# Reading a nanobody interface, change by change

The target is a phosphomevalonate dehydratase small subunit-like domain-containing protein from Ignicoccus, possibly just one domain of it. The binder is a 116-residue nanobody (VHH).

Target sequence: MTLKAFSRQVFEMKEVCGRALLVENLGKAEVVKVKGRISFLGEVNPKEGKLYDGRSIANRILIAKGPKGSTVGAYVIYALKYYSNAPLAIIFEEESDPIVVSGSVVAGITHGDKFGRIDVSDGELCEVIVDHGKLCLRC

Starting design: QVQLQESGGGLVQAGGSLRLSCAASGNLSSFISVGWYRQAPGKEREFVAGILLSLPIYADSVKGRFTISRDNAKNTVYLQMNSLKPEDTAVYYCAAFDVERLRFYWGQGTQVTVSS

Predicted structure:
């Protein structure tokens, strides 16, 4: 880790905002950043609250480019809540789809989309807030 | 053990309507969704419509034409299909999702054929 990278974390706050599709819980959590699009059916174990790669998403900020494989994702999103493993928020760079929106609404999980490029690192601590009707990440 | 029984399929002319029924029996306590999937010859099974808890969800291809509803007293889910098109021709399956077992239970299917 360089001094510049450390200084950016301490002295340079990043903020990126997008459309607030559902606002429930807000606050600080670590980011779990999925490379590319996410399939909730194919990539999420709701009983363990983990991605297939072993990273926990429970109470964390899940970031992905957008959804893929839109068939039953809503049911897995609800199952995350059912098992007390829901993420704090589900954040997409691009537009969400009705399946993920529906799952987030039923599960009561903060969800936003159309953030554009989110230049944050996996594991970084960020805060989810609402600012002027938009959902924002402040890191 | 959960059992799902579909009914109401048949032959209908394009522009017509059908109403499918799915009667569910058994222990439904861990089931969070009941709905409909369909499979045309040579194609993969696809989602049509479902009720997640109390929220109806529709595939884009049927939105505005199909309506899903539930009669809790009869443990029955209905799919009202209006403005039917030949591309709606498929076997329609009732499906229920068990959140504790993380799997679907399926009915035997009912054929819907839409003639042009």
């Amino acid at each position: 880790m360089t001094l510049k990278a450390f200084s950016r974390q301490v002295f340079e706050m990043k903020e990126v905002c997008g459309r607030a599709l559902l606002v429930e819980n807000l606050g600080k959590a670590e980011v779990v950043k999925v490379k590319g699009r996410i399939s909730f059916l194919g990539e999420v174990n709701p009983k363990e609250g983990k991605l297939y790669d072993g990273r926990s998403i429970a109470n964390r900020i899940l970031i992905a480019k957008g959804p893929k494989g839109s068939t039953v994702g809503a049911y897995v999103i609800y199952a995350l809540k059912y098992y007390s493993n829901a993420p704090l928020a589900i954040i997409f760079e691009e537009e969400s789809d009705p399946i993920v929106v529906s799952g987030s609404v039923v599960a009561g999980i903060t969800h936003g989309d159309k953030f554009g490029r989110i230049d944050v690192s996996d594991g970084e601590l960020c805060e989810v807030i609402v600012d002027h009707g938009k959902l924002c990440l402040r890191c | 053990q959960v059992q799902l029984q579909e009914s109401g399929g048949g032959l209908v002319q394009a522009g017509g309507s059908l109403r499918l029924s799915c009667a569910a029996s058994g222990n439904l306590s861990s089931f969070i969704s009941v709905g409909w999937y369909r499979q045309a010859p040579g194609k993969e099974r696809e989602f049509v419509a479902g009720i997640l808890l109390s929220l109806p969800i529709y595939a884009d291809s049927v939105k505005g034409r199909f309506t899903i509803s539930r009669d809790n007293a009869k443990n029955t889910v209905y799919l009202q299909m209006n403005s039917l098109k030949p591309e709606d021709t498929a076997v329609y399956y009732c499906a229920a999702f068990d959140v504790e077992r993380l799997r679907f239970y399926w009915g035997q299917g009912t054929q819907v054929t839409v003639s042009s």

Every structure here is computed, and the effect of each change is inferred from a prediction of the interface rather than measured. Residues are numbered sequentially along each chain, without an antibody numbering scheme.

The starting design sits against a mostly helical surface. The target's Tyr75 is surrounded by all three binding loops: Ile32 and Ser33 of CDR1, Leu52 of CDR2, and Phe97 and Phe104 of CDR3. CDR2 also covers the target's Ala74, Tyr78, Ser102 and Val106, while CDR3 reaches its Ala79, Tyr82 and Tyr83 and a loop bearing Pro46 and Lys47. From the nanobody's framework, Tyr37 rests on the target's Val72.

Each design modifies the current lead, the best nanobody so far, which is initially the starting design.

## 1. p.Leu52Met and p.Phe104Ile

The binder's Leu52 lies against the target's Ala74, Tyr75 and Val106, and its Phe104 against Val72 and Tyr75. With methionine and isoleucine in their places, the design ranks far lower. No reliable binding pose emerges. A more flexible chain or a lost ring could loosen the packing around Tyr75, but the two effects cannot be separated.

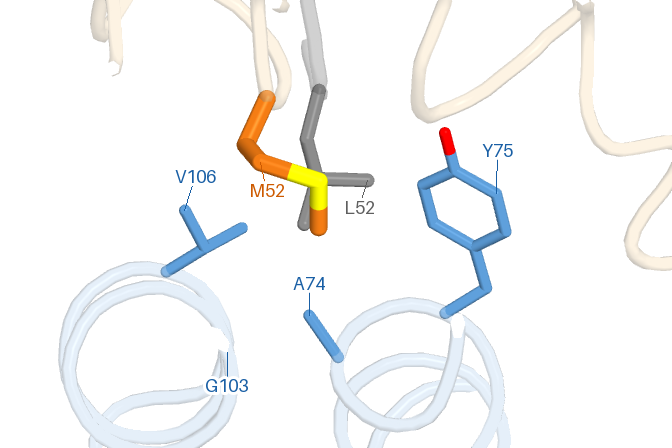
The p.Leu52Met change, with the old side chain in gray, the new in orange, and target residues Ala74, Tyr75, Gly103 and Val106 in blue. Dashes in these pictures mark polar contacts in a single prediction; the discussion ignores those that don't recur across predictions.

## 2. p.Leu53Phe

Phenylalanine replaces Leu53 of CDR2, which touches the target's Tyr78 and Val106. Predicted affinity decreases sharply, and the nanobody's placement becomes uncertain. Both side chains are hydrophobic, so the ring's size or shape is the likelier difficulty.

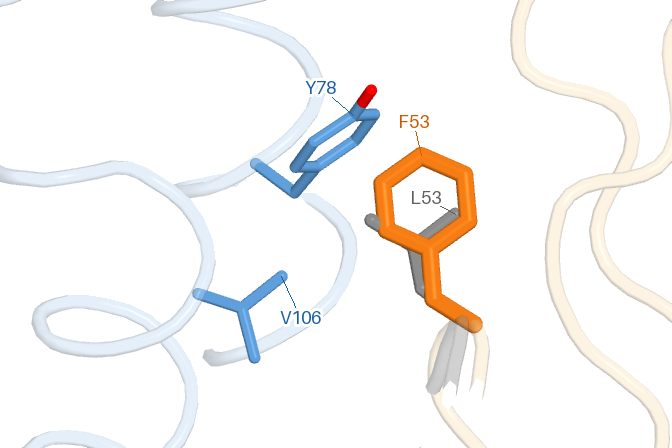
The p.Leu53Phe change beside target residues Tyr78 and Val106.

## 3. p.Ile57Asn

Ile57 of CDR2, resting on the target's Ser102, becomes asparagine. This is predicted to be strongly deleterious, leaving no dependable pose. An amide could in principle hydrogen-bond to serine, but isoleucine's nonpolar bulk may matter more, either for contact or for supporting the loop.

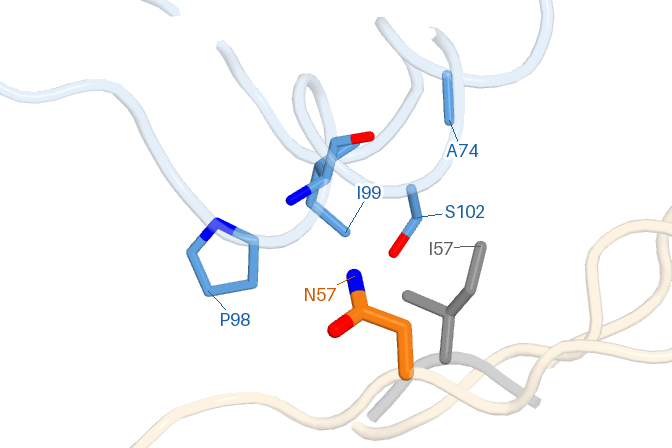
The p.Ile57Asn change with target residues Ala74, Pro98, Ile99 and Ser102.

## 4. p.Gly50Lys

Gly50 of CDR2 makes no consistent contact with the target. Putting lysine there is computed to be highly unfavorable, and the complex is no longer well defined. A long, charged side chain may find too little room where glycine has only a hydrogen.

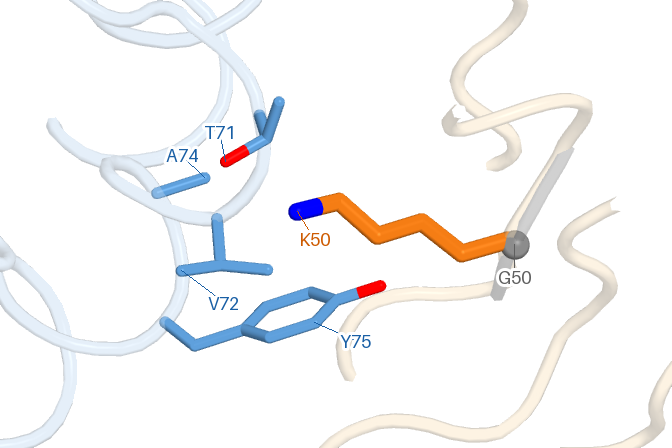
The p.Gly50Lys variant laid onto the earlier design's pose, with target residues Thr71, Val72, Ala74 and Tyr75.

## 5. p.Gly50Leu and p.Leu53Ile

The same glycine now becomes leucine, while the binder's Leu53, on the target's Tyr78 and Val106, becomes isoleucine. The design ranks lower and cannot be placed with confidence. Crowding at position 50 would fit both this result and the lysine one, although either change could contribute here.

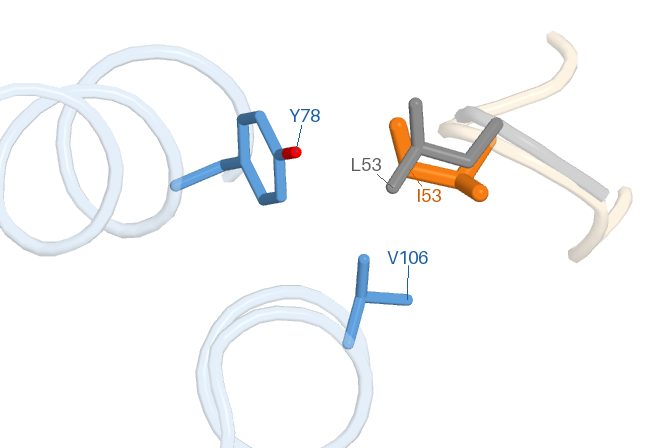
The p.Leu53Ile change next to target residues Tyr78 and Val106.

## 6. p.Phe97Leu

In CDR3, Phe97 leans on the target's Tyr75. Exchanging it for leucine greatly decreases predicted affinity. There is no trustworthy pose to inspect, but a smaller, nonaromatic side chain plausibly covers the tyrosine less well.

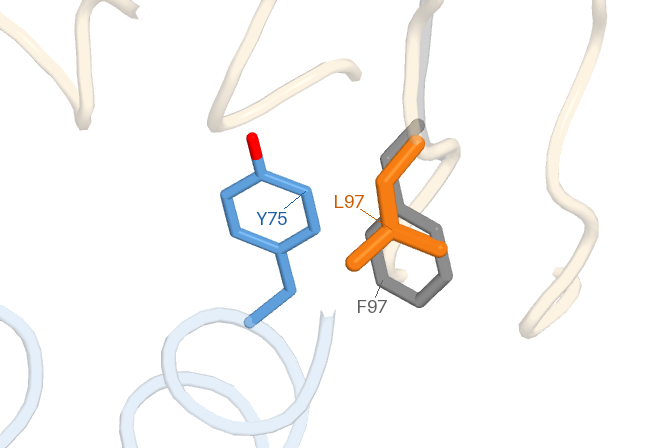
The p.Phe97Leu change beside the target's Tyr75.

## 7. p.Ile32Thr

Threonine takes the place of Ile32 in CDR1, which contacts the target's Tyr75 and Tyr78. The change is predicted to be deleterious, and the binding geometry is left unresolved. Threonine keeps the branching but is shorter and carries a hydroxyl, suggesting that these rings prefer a larger nonpolar partner.

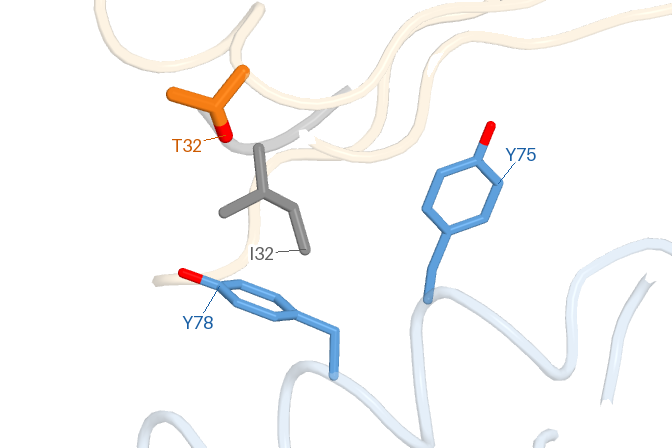
The p.Ile32Thr change with target residues Tyr75 and Tyr78.

## 8. p.Phe97Trp

The binder's Phe97, whose partner is the target's Tyr75, becomes tryptophan. This design ranks higher and becomes the current lead. Trp97 keeps the Tyr75 contact and also reaches the target's Val72. Taken with the leucine result, this suggests that the site rewards a broad aromatic surface, with the two-ring indole filling space that phenylalanine leaves open.

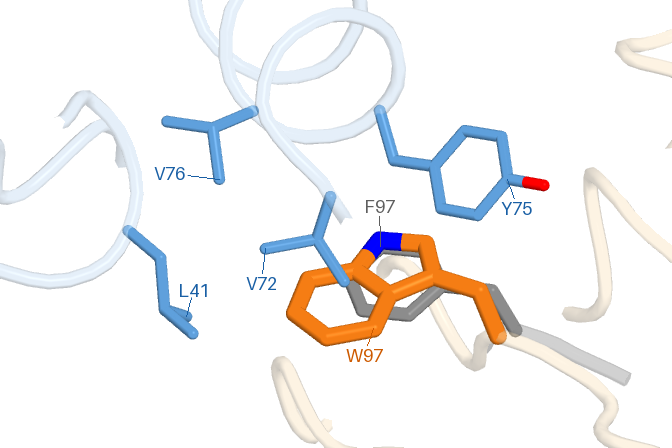
The p.Phe97Trp change among target residues Leu41, Val72, Tyr75 and Val76.

## 9. p.Leu52Gly

Glycine removes the side chain with which the binder's Leu52 meets the target's Ala74, Tyr75 and Val106. Against the current lead, now carrying Trp97, the design ranks far lower. No convincing pose remains, probably because hydrophobic packing is lost and the loop becomes more flexible.

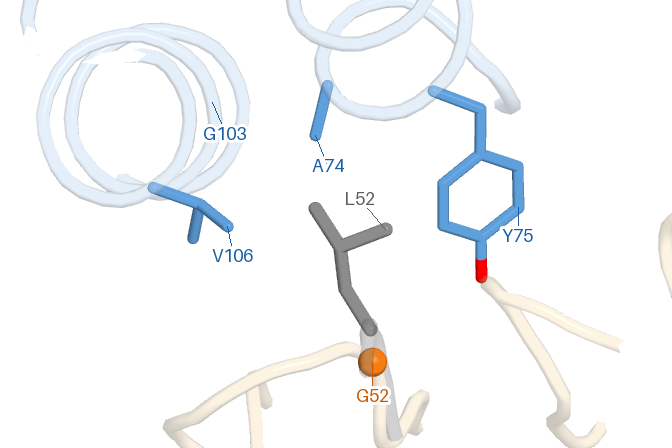
The p.Leu52Gly variant laid onto the earlier design's pose, with target residues Ala74, Tyr75, Gly103 and Val106.

## 10. p.Leu52Ile

The binder's Leu52, on that same patch, is swapped for its isomer isoleucine. The swap is computed to be strongly unfavorable, and the pose is again uncertain. Size is unchanged, so shape is the likely cause: isoleucine branches closer to the backbone, where it may crowd the loop or fit the patch poorly.

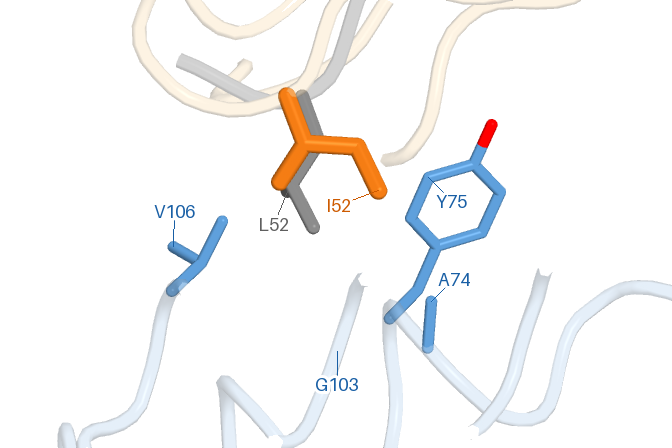
The p.Leu52Ile change with target residues Ala74, Tyr75, Gly103 and Val106.

## 11. p.Leu53Asn

Asparagine replaces the binder's Leu53 opposite the target's Tyr78 and Val106. A large decrease in predicted affinity follows, with no reliable placement. Asparagine resembles leucine in outline, but its amide is costly to remove from water and probably gains little against this largely nonpolar patch.

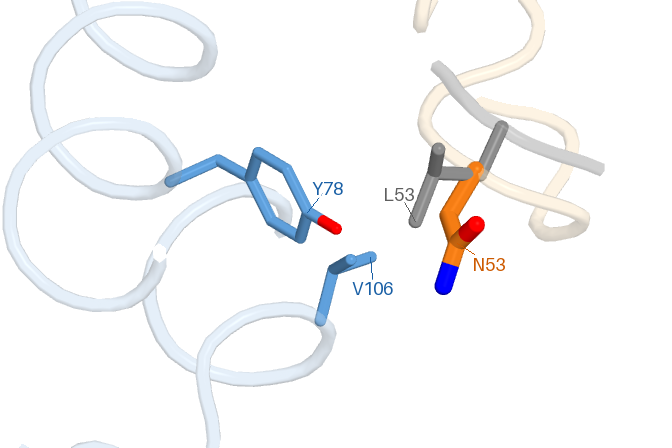
The p.Leu53Asn change beside target residues Tyr78 and Val106.

## 12. p.Leu102Glu

Leu102 of CDR3 lies along the target's Pro46 and Lys47 and here becomes glutamate. The design ranks much lower, and its pose is poorly defined. A nearby lysine does not guarantee a useful salt bridge. Leucine probably serves by covering the proline ring and the hydrocarbon part of the lysine.

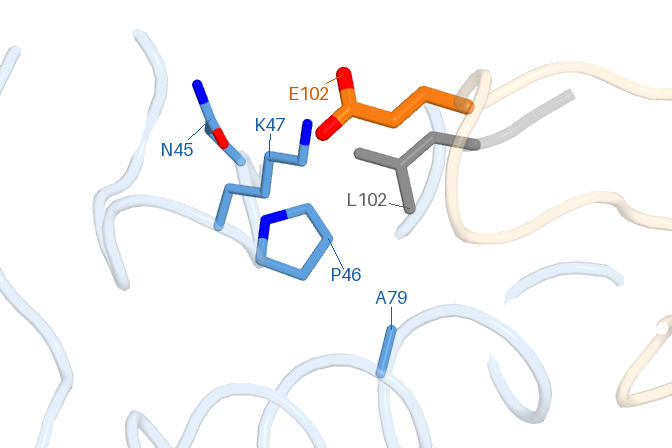
The p.Leu102Glu change with target residues Asn45, Pro46, Lys47 and Ala79.

## 13. p.Val99Ile

Val99 of CDR3 touches the target's Ala79 and Tyr82 and makes a backbone hydrogen bond to Tyr83. Lengthening it to isoleucine is predicted to be beneficial, and the change joins Trp97 in the current lead. Ile99 retains those interactions and adds the target's Tyr78. The extra carbon seems to extend the packing without disturbing the backbone.

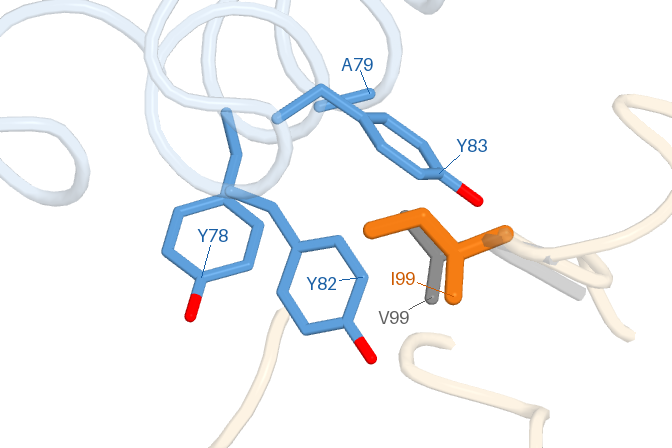
The p.Val99Ile change among target residues Tyr78, Ala79, Tyr82 and Tyr83.

## 14. p.Leu53Ile

The binder's Leu53, still on the target's Tyr78 and Val106, becomes isoleucine, this time alone. The change is predicted to be neutral and is not carried forward. Ile53 touches the same residues, so a similar aliphatic side chain appears sufficient. That points toward p.Gly50Leu as the problem in design 5, although the surrounding sequence has since changed.

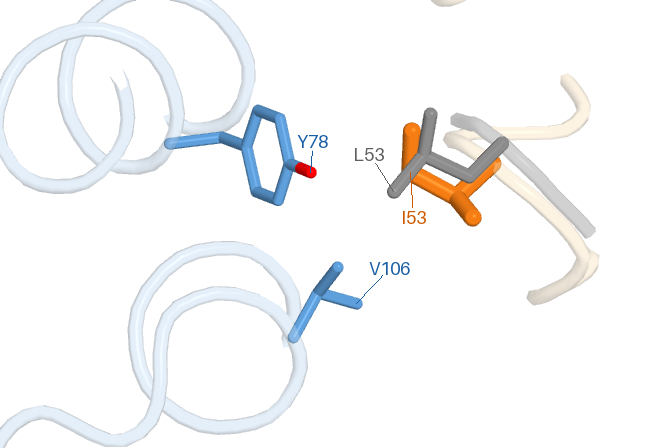
The p.Leu53Ile change with target residues Tyr78 and Val106.

## 15. p.Ser33Ala and p.Leu52Phe

In the current lead, Ser33 both touches and hydrogen-bonds to the target's Tyr75, while Leu52 covers the target's Ala74, Tyr75 and Val106. They become alanine and phenylalanine, respectively. Predicted affinity increases, and both changes are kept.

Ala33 stays against Tyr75 without the hydrogen bond, and Phe52 adds the target's Tyr78 to leucine's contacts. Elsewhere, the binder's Ile32 regains a contact with Tyr75, and its Tyr37 forms a hydrogen bond to the target's Thr71. In CDR2, Leu55 loses its packing against the target's Ser102 and Val106, as does Ile57 against Ser102. The new ring may settle the nanobody closer around the two tyrosines, but neither change can be credited alone.

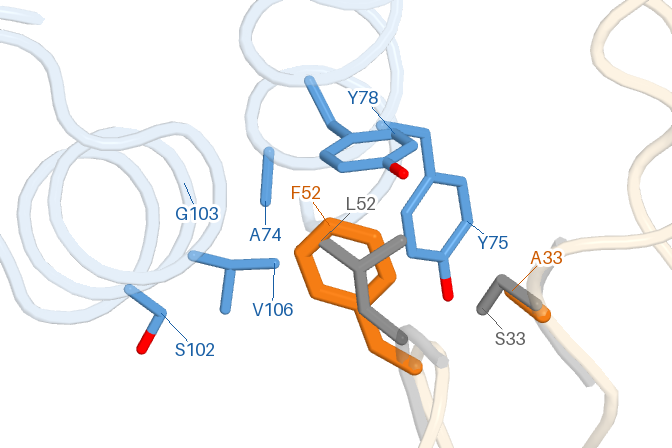
The p.Leu52Phe and p.Ser33Ala changes with target residues Ala74, Tyr75, Tyr78, Ser102, Gly103 and Val106.

## 16. p.Leu53Phe and p.Leu55Val

The binder's Leu53 now rests only on the target's Tyr78, and its Leu55 just grazes Ser102 and Val106. Substituting phenylalanine and valine is computed to be very unfavorable.

Phe53 contacts Tyr78 and Val106, while Val55 has no lasting partner. The binder's Glu100 gains hydrogen bonds to the target's Tyr82 and Tyr83, and its Ile32 loses Tyr75. These mixed shifts do not readily explain so large a drop, though a poorly tolerated ring at position 53 would agree with design 2.

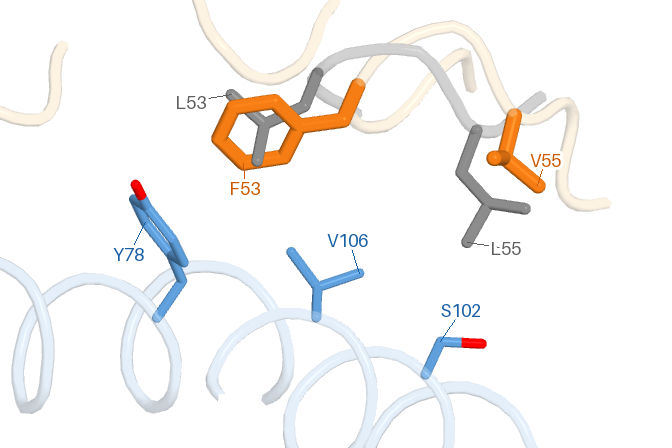
The p.Leu53Phe and p.Leu55Val changes with target residues Tyr78, Ser102 and Val106.

## 17. p.Leu53Lys

Lysine replaces the binder's Leu53 against the target's Tyr78. The design ranks lower than the current lead. Yet Lys53 hydrogen-bonds to Tyr78 and lies against both it and Val106, while the binder's Glu100 gains a hydrogen bond to the target's Tyr83. The contacts alone do not account for the result; partly burying a charge may cost more than they return.

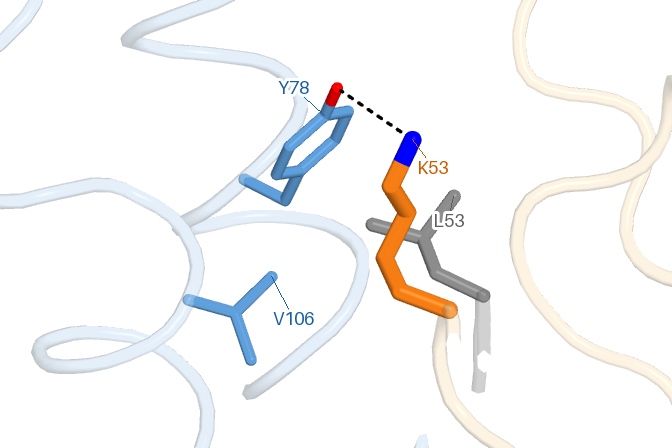
The p.Leu53Lys change beside target residues Tyr78 and Val106.

## 18. p.Ile57Leu and p.Asp98Ser

Neither Ile57 of CDR2 nor Asp98 of CDR3 consistently touches the target in the current lead. With leucine and serine at these positions, the design ranks higher, and both changes are retained. Leu57 only brushes the target's Ser102, and Ser98 makes no stable contact, so direct interactions offer little explanation. An effect on loop shape or charge is possible, but the changes are not tested separately.

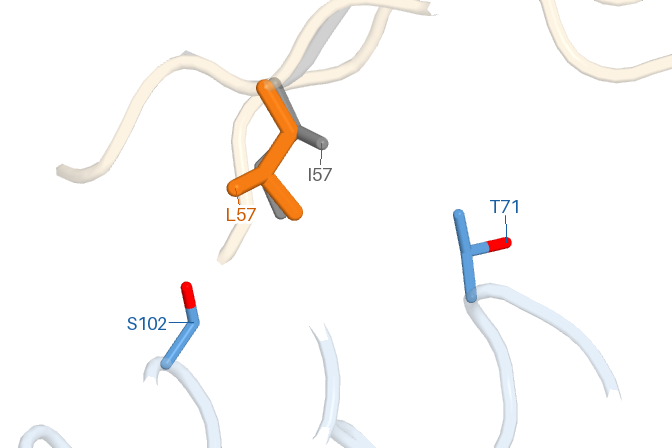
The p.Ile57Leu change with target residues Thr71 and Ser102.

## What the target wants from a binder

Design 18 is the best overall, ranking far higher than the start, with a confidently predicted interface. It carries p.Ser33Ala, p.Leu52Phe, p.Ile57Leu, p.Phe97Trp, p.Asp98Ser and p.Val99Ile.

Final design: QVQLQESGGGLVQAGGSLRLSCAASGNLSSFIAVGWYRQAPGKEREFVAGIFLSLPLYADSVKGRFTISRDNAKNTVYLQMNSLKPEDTAVYYCAAWSIERLRFYWGQGTQVTVSS

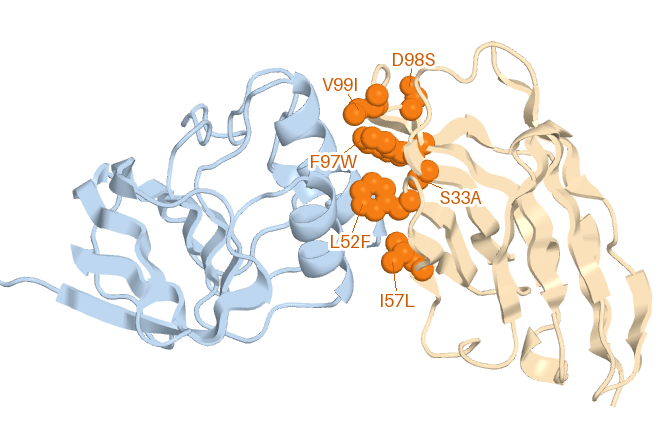
The final complex, with the target in pale blue, the binder in pale orange, and side chains that differ from the start as orange spheres.

The predictions favor a closely fitted hydrophobic surface around the target's Tyr75 and Tyr78. On the binder, that means a large aromatic residue at 97, sharing the target's Val72 and Tyr75 with Phe104, and isoleucines at 32 and 99. Position 52 suits leucine or, alongside Ala33, phenylalanine, while 53 prefers a medium aliphatic side chain.

Around this core, the favored design keeps Leu102 on the target's Pro46 and Lys47, with backbone hydrogen bonds from Ile99 to the target's Tyr83 and from Glu100 to its Lys47. Framework residues Tyr37 and Phe47 engage the target's Thr71.

The predictions argue against polar or charged replacements at binder positions 32, 53, 57 and 102, bulky residues at 50, glycine or isoleucine at 52, phenylalanine at 53, and leucine at 97. They favor matching shape to each site, since neither added hydrophobic bulk nor extra hydrogen bonds reliably raises predicted affinity.